# Reading a nanobody interface with a DUF1877 family protein

How can one binder suit a surface where charged, polar and hydrophobic groups sit side by side? This site, on a DUF1877 family protein from Bacillota, combines an acidic helix, strands bearing aliphatic and aromatic side chains, and loops of mixed character.

Target sequence: MSLIVSIIKKNNIIVDTELLEAQVPEPHNNLFGFESYREKLWGMDTINELGCELIFSLKGTNIYAFDEDLDKLRSEFLILLDNLDVIQLHIGDYRDFIEFAAGNALEMIKIALTEKDKVGIAIW

Starting nanobody (VHH) sequence: QVQLVESGGGMVQPGGSLRLSCAASGFTSSNAVMSWVRRAPGKGPEWVSDIKNRTGKTWYADSVKGRFTISRDNAKNTLYLQMNSLKPEDTALYYCARKDKDGFDFFAHWGQGTQVTVSS

In silico complex, binder last:
């Protein structure tokens, strides 16, 4: 149904991920599209060709990013935002959604990085 | 056994109101995001609103902000959507959805949907 971006804890760690997610500033939230977007947007060849390998993997799996993968995922969202014209040309009219969804993810990643030893990011 | 059951849909004139309910059973975690999502005829799904089950923090799509109110009653395990000032554009099948996480266990559930029809 919906895809969401969430803060998730490492195994055997005690941390309140809901409290961390509550730090995300307005207007951003957990929204990351719908299951159909795995094929229609995130899993399109253009995404992979831009170097957004983690985002592209949503075609067939969820993202569970910890440690250096947090930094990689952050960089991939910045690449998306720098290439909205290319994405619009090859995939279609998702520009406003991508800006909002990437913003949701980037704000969530920013918070997760403050507790990098304890948490990561899921897109699921 | 986990279950979500929507109710409260129907036909209403433009400007009218409806209150949707989503009864939840079988969930053991309070750490969930609960959502209303709608699908209009011939269109893809559209996110409407979220509420965090534990804290009660809410979010709304711009298209419904100020007209719709999401709420929950944790004692009754029920999610609500109060829909006011309804427009023909609000005609859709409305789904309740819940995403839970418990450690590395991730669960997604949705109901059958309830139809809302707004027409003169």

All structures and outcomes here come from computation, not from experiment. Residues are numbered sequentially along each chain, not by an antibody scheme. Every substitution lies in one of the binder's recognition loops (CDRs), and each variant is built on and compared with the best design so far.

## Variant 1

In CDR2, Lys52 forms a salt bridge with target Glu21, hydrogen-bonds to Asn30 and rests against Glu18. If we changed lysine 52 to threonine, would binding suffer?

Prediction: Yes, it would suffer greatly. No reliable bound arrangement emerges, probably because short, neutral threonine cannot replace lysine's reach and charge. Lys52 stays.

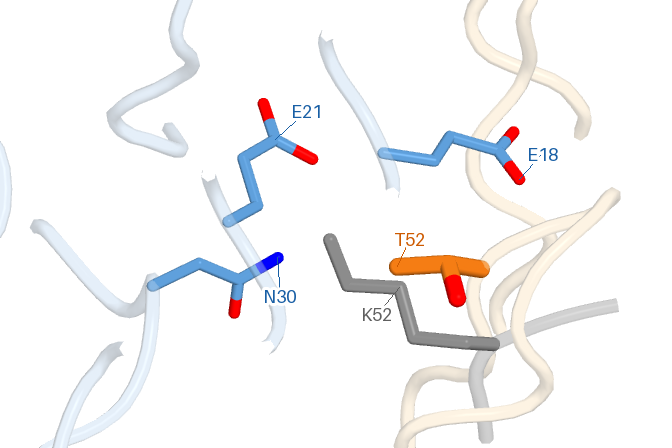
Lysine 52 (gray) to threonine (orange), with target Glu18, Glu21 and Asn30 in blue. The close-ups each come from a single predicted structure, whose polar contacts are dashed; a bond that most other predictions lack is treated as absent in the text.

## Variant 2

Asp100 in CDR3 only grazes target Trp124. Does changing aspartate 100 to tyrosine weaken the interaction?

Prediction: Yes, severely. The binder can no longer be placed with confidence. The faint original contact does not explain this; tyrosine may crowd or reshape the loop. Asp100 is kept.

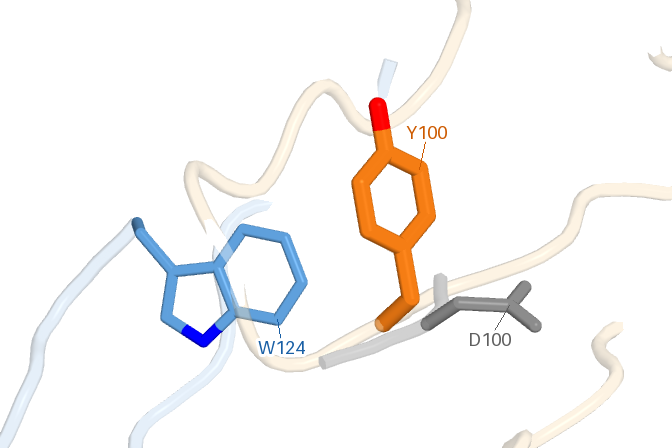
Aspartate 100 to tyrosine, overlaid on the earlier design's pose, beside target Trp124.

## Variant 3

Phe104 in CDR3 lies against target Lys10 and Asn11. Does changing phenylalanine 104 to arginine do anything to binding at all?

Prediction: Yes, it weakens it sharply. No convincing complex results, perhaps because arginine brings positive charge close to target Lys9 and Lys10. Phe104 remains.

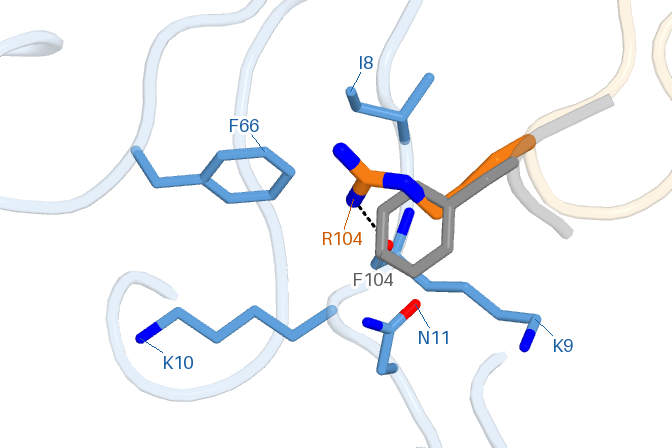
Phenylalanine 104 to arginine, with target Ile8, Lys9, Lys10, Asn11 and Phe66.

## Variant 4

Phe106 in CDR3 nestles against target Ile8, Tyr64 and Trp124. If we changed phenylalanine 106 to leucine, would binding suffer?

Prediction: No, it would actually improve. Leucine keeps only the Trp124 contact here, while binder Lys101 gains a salt bridge to target Glu18. Binder Lys52 and Lys57 lose hydrogen bonds to target Asn30 and the Ala22 backbone, respectively, and binder Phe104 leaves target Lys10. A smaller hydrophobic side chain may let CDR3 settle more favorably. Leu106 is carried forward.

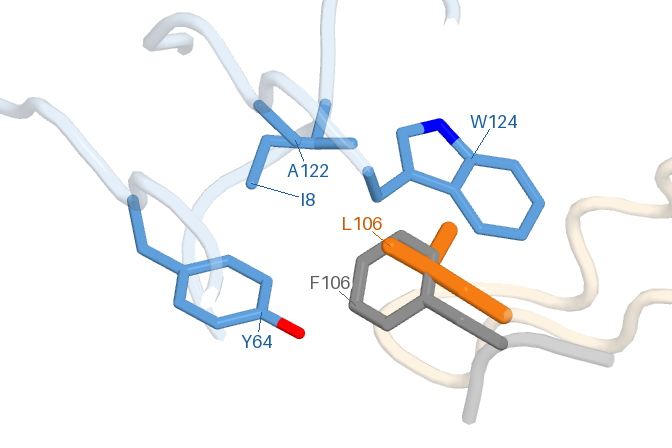
Phenylalanine 106 to leucine, with target Ile8, Tyr64, Ala122 and Trp124.

## Variant 5

Val33 in CDR1 scarcely reaches target Ile4 and Asn30. Does changing valine 33 to leucine weaken the interaction?

Prediction: No, the interaction tightens. Leucine sits against both residues, suggesting that its extra carbon fills a gap. Leu33 joins Leu106 in the best design so far.

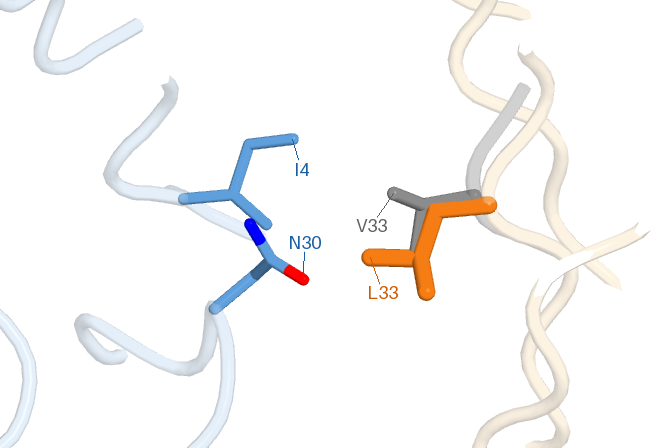
Valine 33 to leucine, with target Ile4 and Asn30.

## Variant 6

Binder Phe104 now leans on target Asn11 alone. Does changing phenylalanine 104 to serine do anything to binding at all?

Prediction: Not really, it is about neutral. Serine hydrogen-bonds to Asn11, which may offset the lost packing. Arginine's effect therefore more likely reflects its charge or length than the missing ring. Phe104 stays.

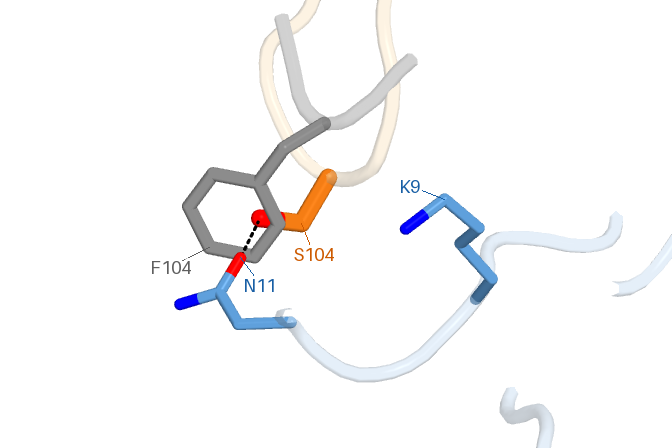
Phenylalanine 104 to serine, with target Lys9 and Asn11.

## Variant 7

Leu33 in CDR1 contacts target Ile4 and Asn30. If we changed leucine 33 to glutamine, would binding suffer?

Prediction: Yes, badly. Glutamine hydrogen-bonds to Asn30 but gives up Ile4. Packing around target Met1 and Phe34 rearranges, and binder Trp59 loses its hydrogen bond to the target's His28 backbone. A polar amide seems a poor exchange for hydrophobic contact here. Leu33 is kept.

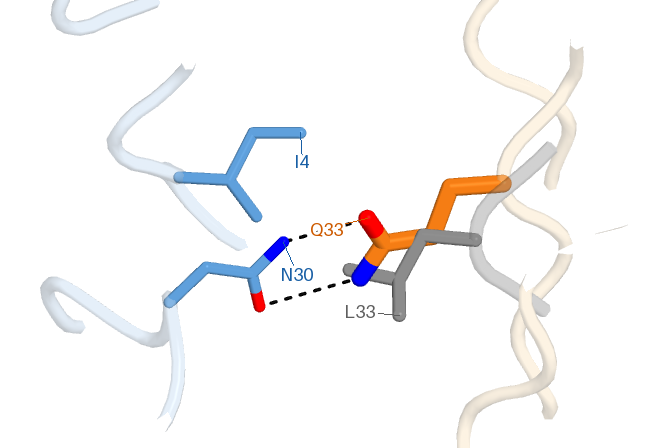
Leucine 33 to glutamine, with target Ile4 and Asn30.

## Variant 8

Lys101 in CDR3 forms salt bridges with target Glu18 and Glu21, and hydrogen bonds with Thr17 and the Ile7 backbone. Does changing lysine 101 to glutamine weaken the interaction?

Prediction: Yes, greatly. The binder's placement becomes uncertain. Glutamine can donate hydrogen bonds but cannot form salt bridges, so the lost charge is a likely cause. Lys101 remains.

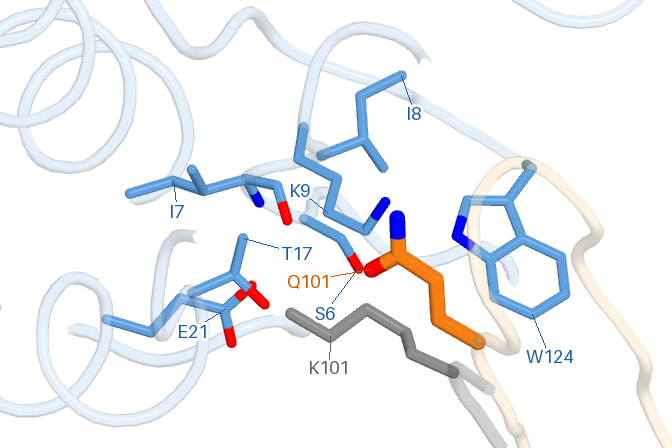
Lysine 101 to glutamine, with target residues including Ile7, Thr17 and Glu21.

## Variant 9

Asn31 in CDR1 rests against target Glu18. Does changing asparagine 31 to valine do anything to binding at all?

Prediction: Yes, it weakens it sharply. Valine makes no lasting target contact. Binder Leu33 parts from target Asn30 and binder Trp59 loses its bond to target His28, although binder Trp47 gains contact with target Phe34. Branched, nonpolar valine may unsettle CDR1 beside the acidic helix. Asn31 stays.

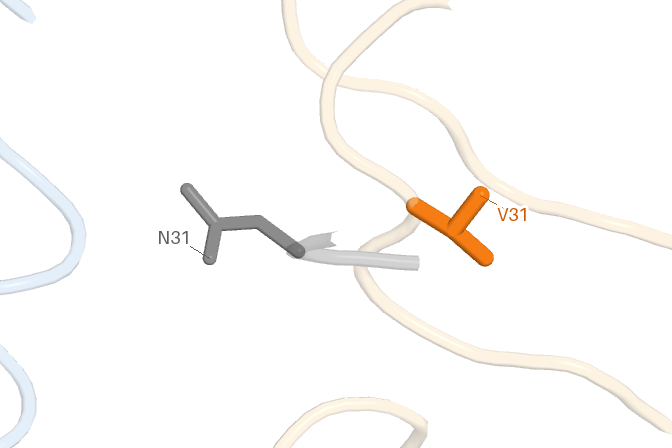
Asparagine 31 to valine, with the earlier binder overlaid on the new pose and no target residue near enough to draw.

## Variant 10

Phe107 in CDR3 just brushes target Trp124. If we changed phenylalanine 107 to glutamine, would binding suffer?

Prediction: No, it would hold roughly steady. Glutamine meets Trp124 just as lightly, suggesting that this side chain contributes little to the interface. Phe107 is retained.

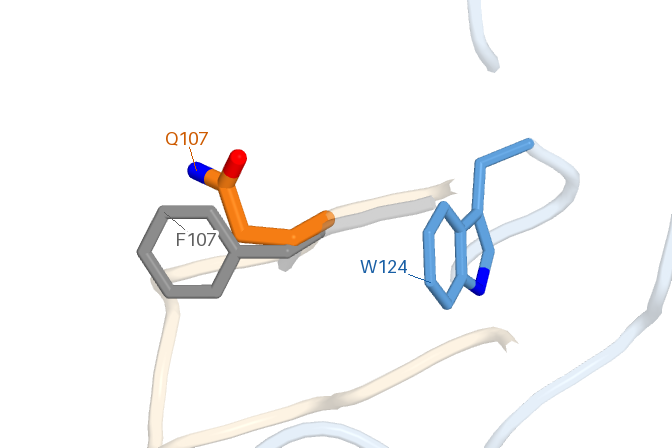
Phenylalanine 107 to glutamine, beside target Trp124.

## Variant 11

Binder Leu33 sits against target Ile4 and Asn30. Does changing leucine 33 to aspartate weaken the interaction?

Prediction: Yes, severely. No dependable complex emerges. Aspartate probably sacrifices hydrophobic packing while placing negative charge near target Glu18 and Glu21. Leu33 remains.

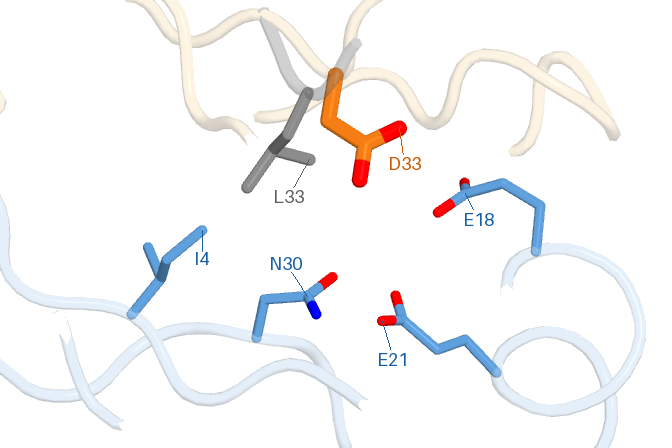
Leucine 33 to aspartate, overlaid on the earlier design's pose, with target Ile4, Glu18, Glu21 and Asn30.

## Variant 12

Binder Lys101 links the target's Ile7 backbone, Thr17, Glu18 and Glu21. Does changing lysine 101 to serine do anything to binding at all?

Prediction: Yes, it weakens it greatly. Serine finds no consistent partner, and the binder shifts. Three other binder contacts go: Val37 with target Phe34, Lys52 with target Glu18, and Trp59 with target His28. Together with glutamine, this suggests that polarity alone cannot replace a long, positive side chain. Lys101 stays.

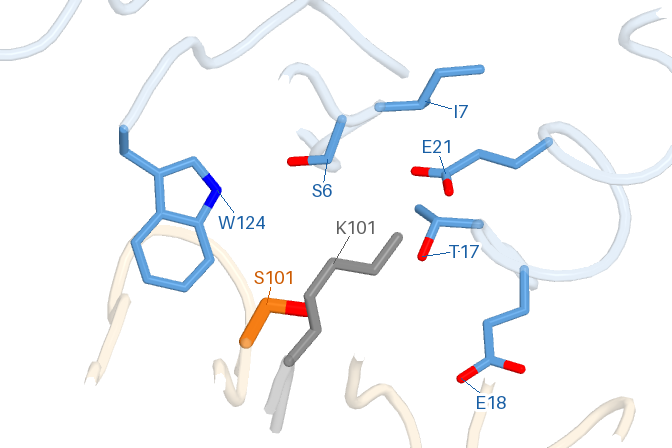
Lysine 101 to serine, with target residues including Ile7, Thr17, Glu18 and Glu21.

## Variant 13

Binder Leu33 occupies the space beside target Ile4 and Asn30. If we changed leucine 33 to tyrosine, would binding suffer?

Prediction: Yes, it would suffer greatly. The binder finds no well-defined position on the target, plausibly because the rigid ring is too large for this space. Leu33 is kept.

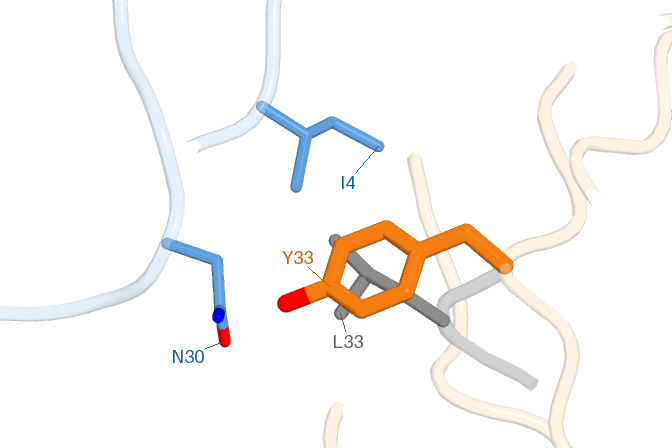
Leucine 33 to tyrosine, with target Ile4 and Asn30.

## Variant 14

Arg54 in CDR2 forms a salt bridge with target Asp16 and lies along Glu18. Does changing arginine 54 to serine weaken the interaction?

Prediction: Yes, by a wide margin. Serine only skims Glu18, and the salt bridge disappears. This position, too, seems to need length and positive charge. Arg54 remains.

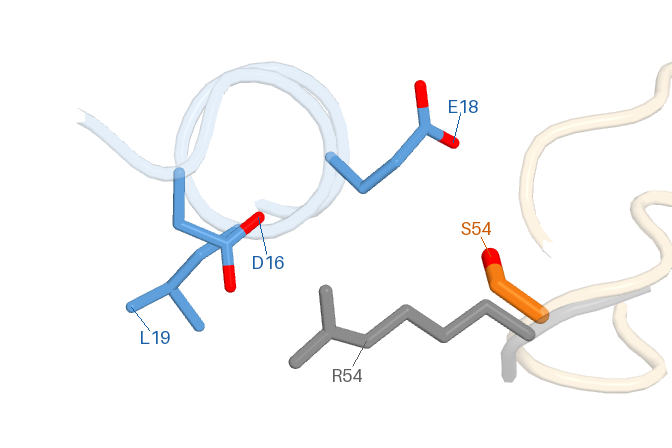
Arginine 54 to serine, with target Asp16, Glu18 and Leu19.

## Variant 15

In the best design so far, Leu106 in CDR3 touches both target Ile8 and Trp124. Does changing leucine 106 to tryptophan do anything to binding at all?

Prediction: Yes, it weakens it severely. No trustworthy bound arrangement appears. Leucine outranks both phenylalanine and tryptophan, which suggests limited room against these strands. Leu106 stays.

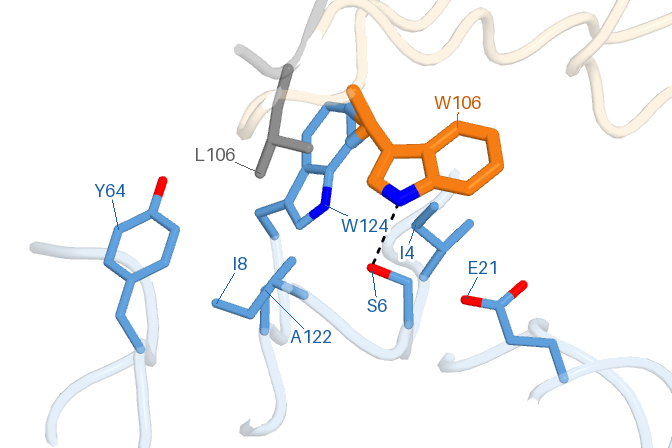
Leucine 106 to tryptophan, with target residues including Ile8, Tyr64, Ala122 and Trp124.

## The best design overall

Variant 5 ranks highest, combining phenylalanine 106 to leucine with valine 33 to leucine. It is predicted to bind far better than the starting design, and its interface is modelled with moderate confidence.

Final sequence: QVQLVESGGGMVQPGGSLRLSCAASGFTSSNALMSWVRRAPGKGPEWVSDIKNRTGKTWYADSVKGRFTISRDNAKNTLYLQMNSLKPEDTALYYCARKDKDGFDLFAHWGQGTQVTVSS

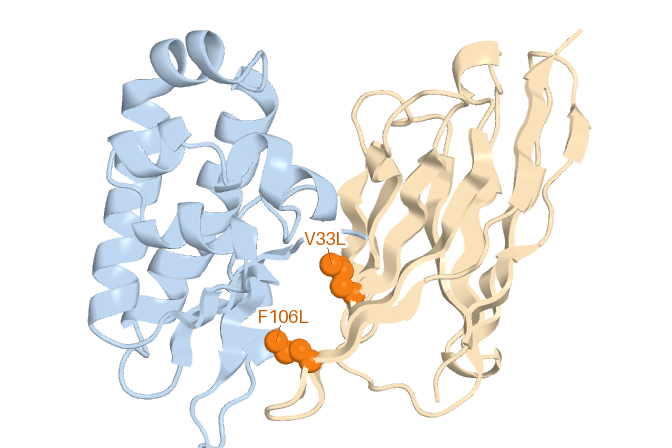
The final complex, with the target pale blue, the binder pale orange, and binder Leu33 and Leu106 as orange spheres.

## What this target wants from a binder

The predictions favor long, positive side chains facing target Asp16, Glu18 and Glu21. Binder Lys52, Arg54 and Lys101 supply them, and every neutral replacement tried is predicted to be very costly.

Beside this charged network, they favor medium-sized aliphatic residues: binder Leu33 against target Ile4 and Asn30, and binder Leu106 against target Ile8 and Trp124. At position 33, valine appears too short, tyrosine too bulky, and glutamine and aspartate too polar. At 106, aromatic rings fare worse.

Other modelled contacts remain untested by substitution. Binder framework residues Val37, Pro45, Trp47 and Tyr95 cover target Met1, Leu31 and Phe34, binder Trp59 and Lys99 hydrogen-bond to the target backbone, and binder Lys57 pairs with target Glu26.

The binder tolerates serine at 104 and glutamine at 107, but light contact does not guarantee freedom. The predictions favor keeping Asn31 and Asp100, and avoiding valine at 31, tyrosine at 100 and arginine at 104.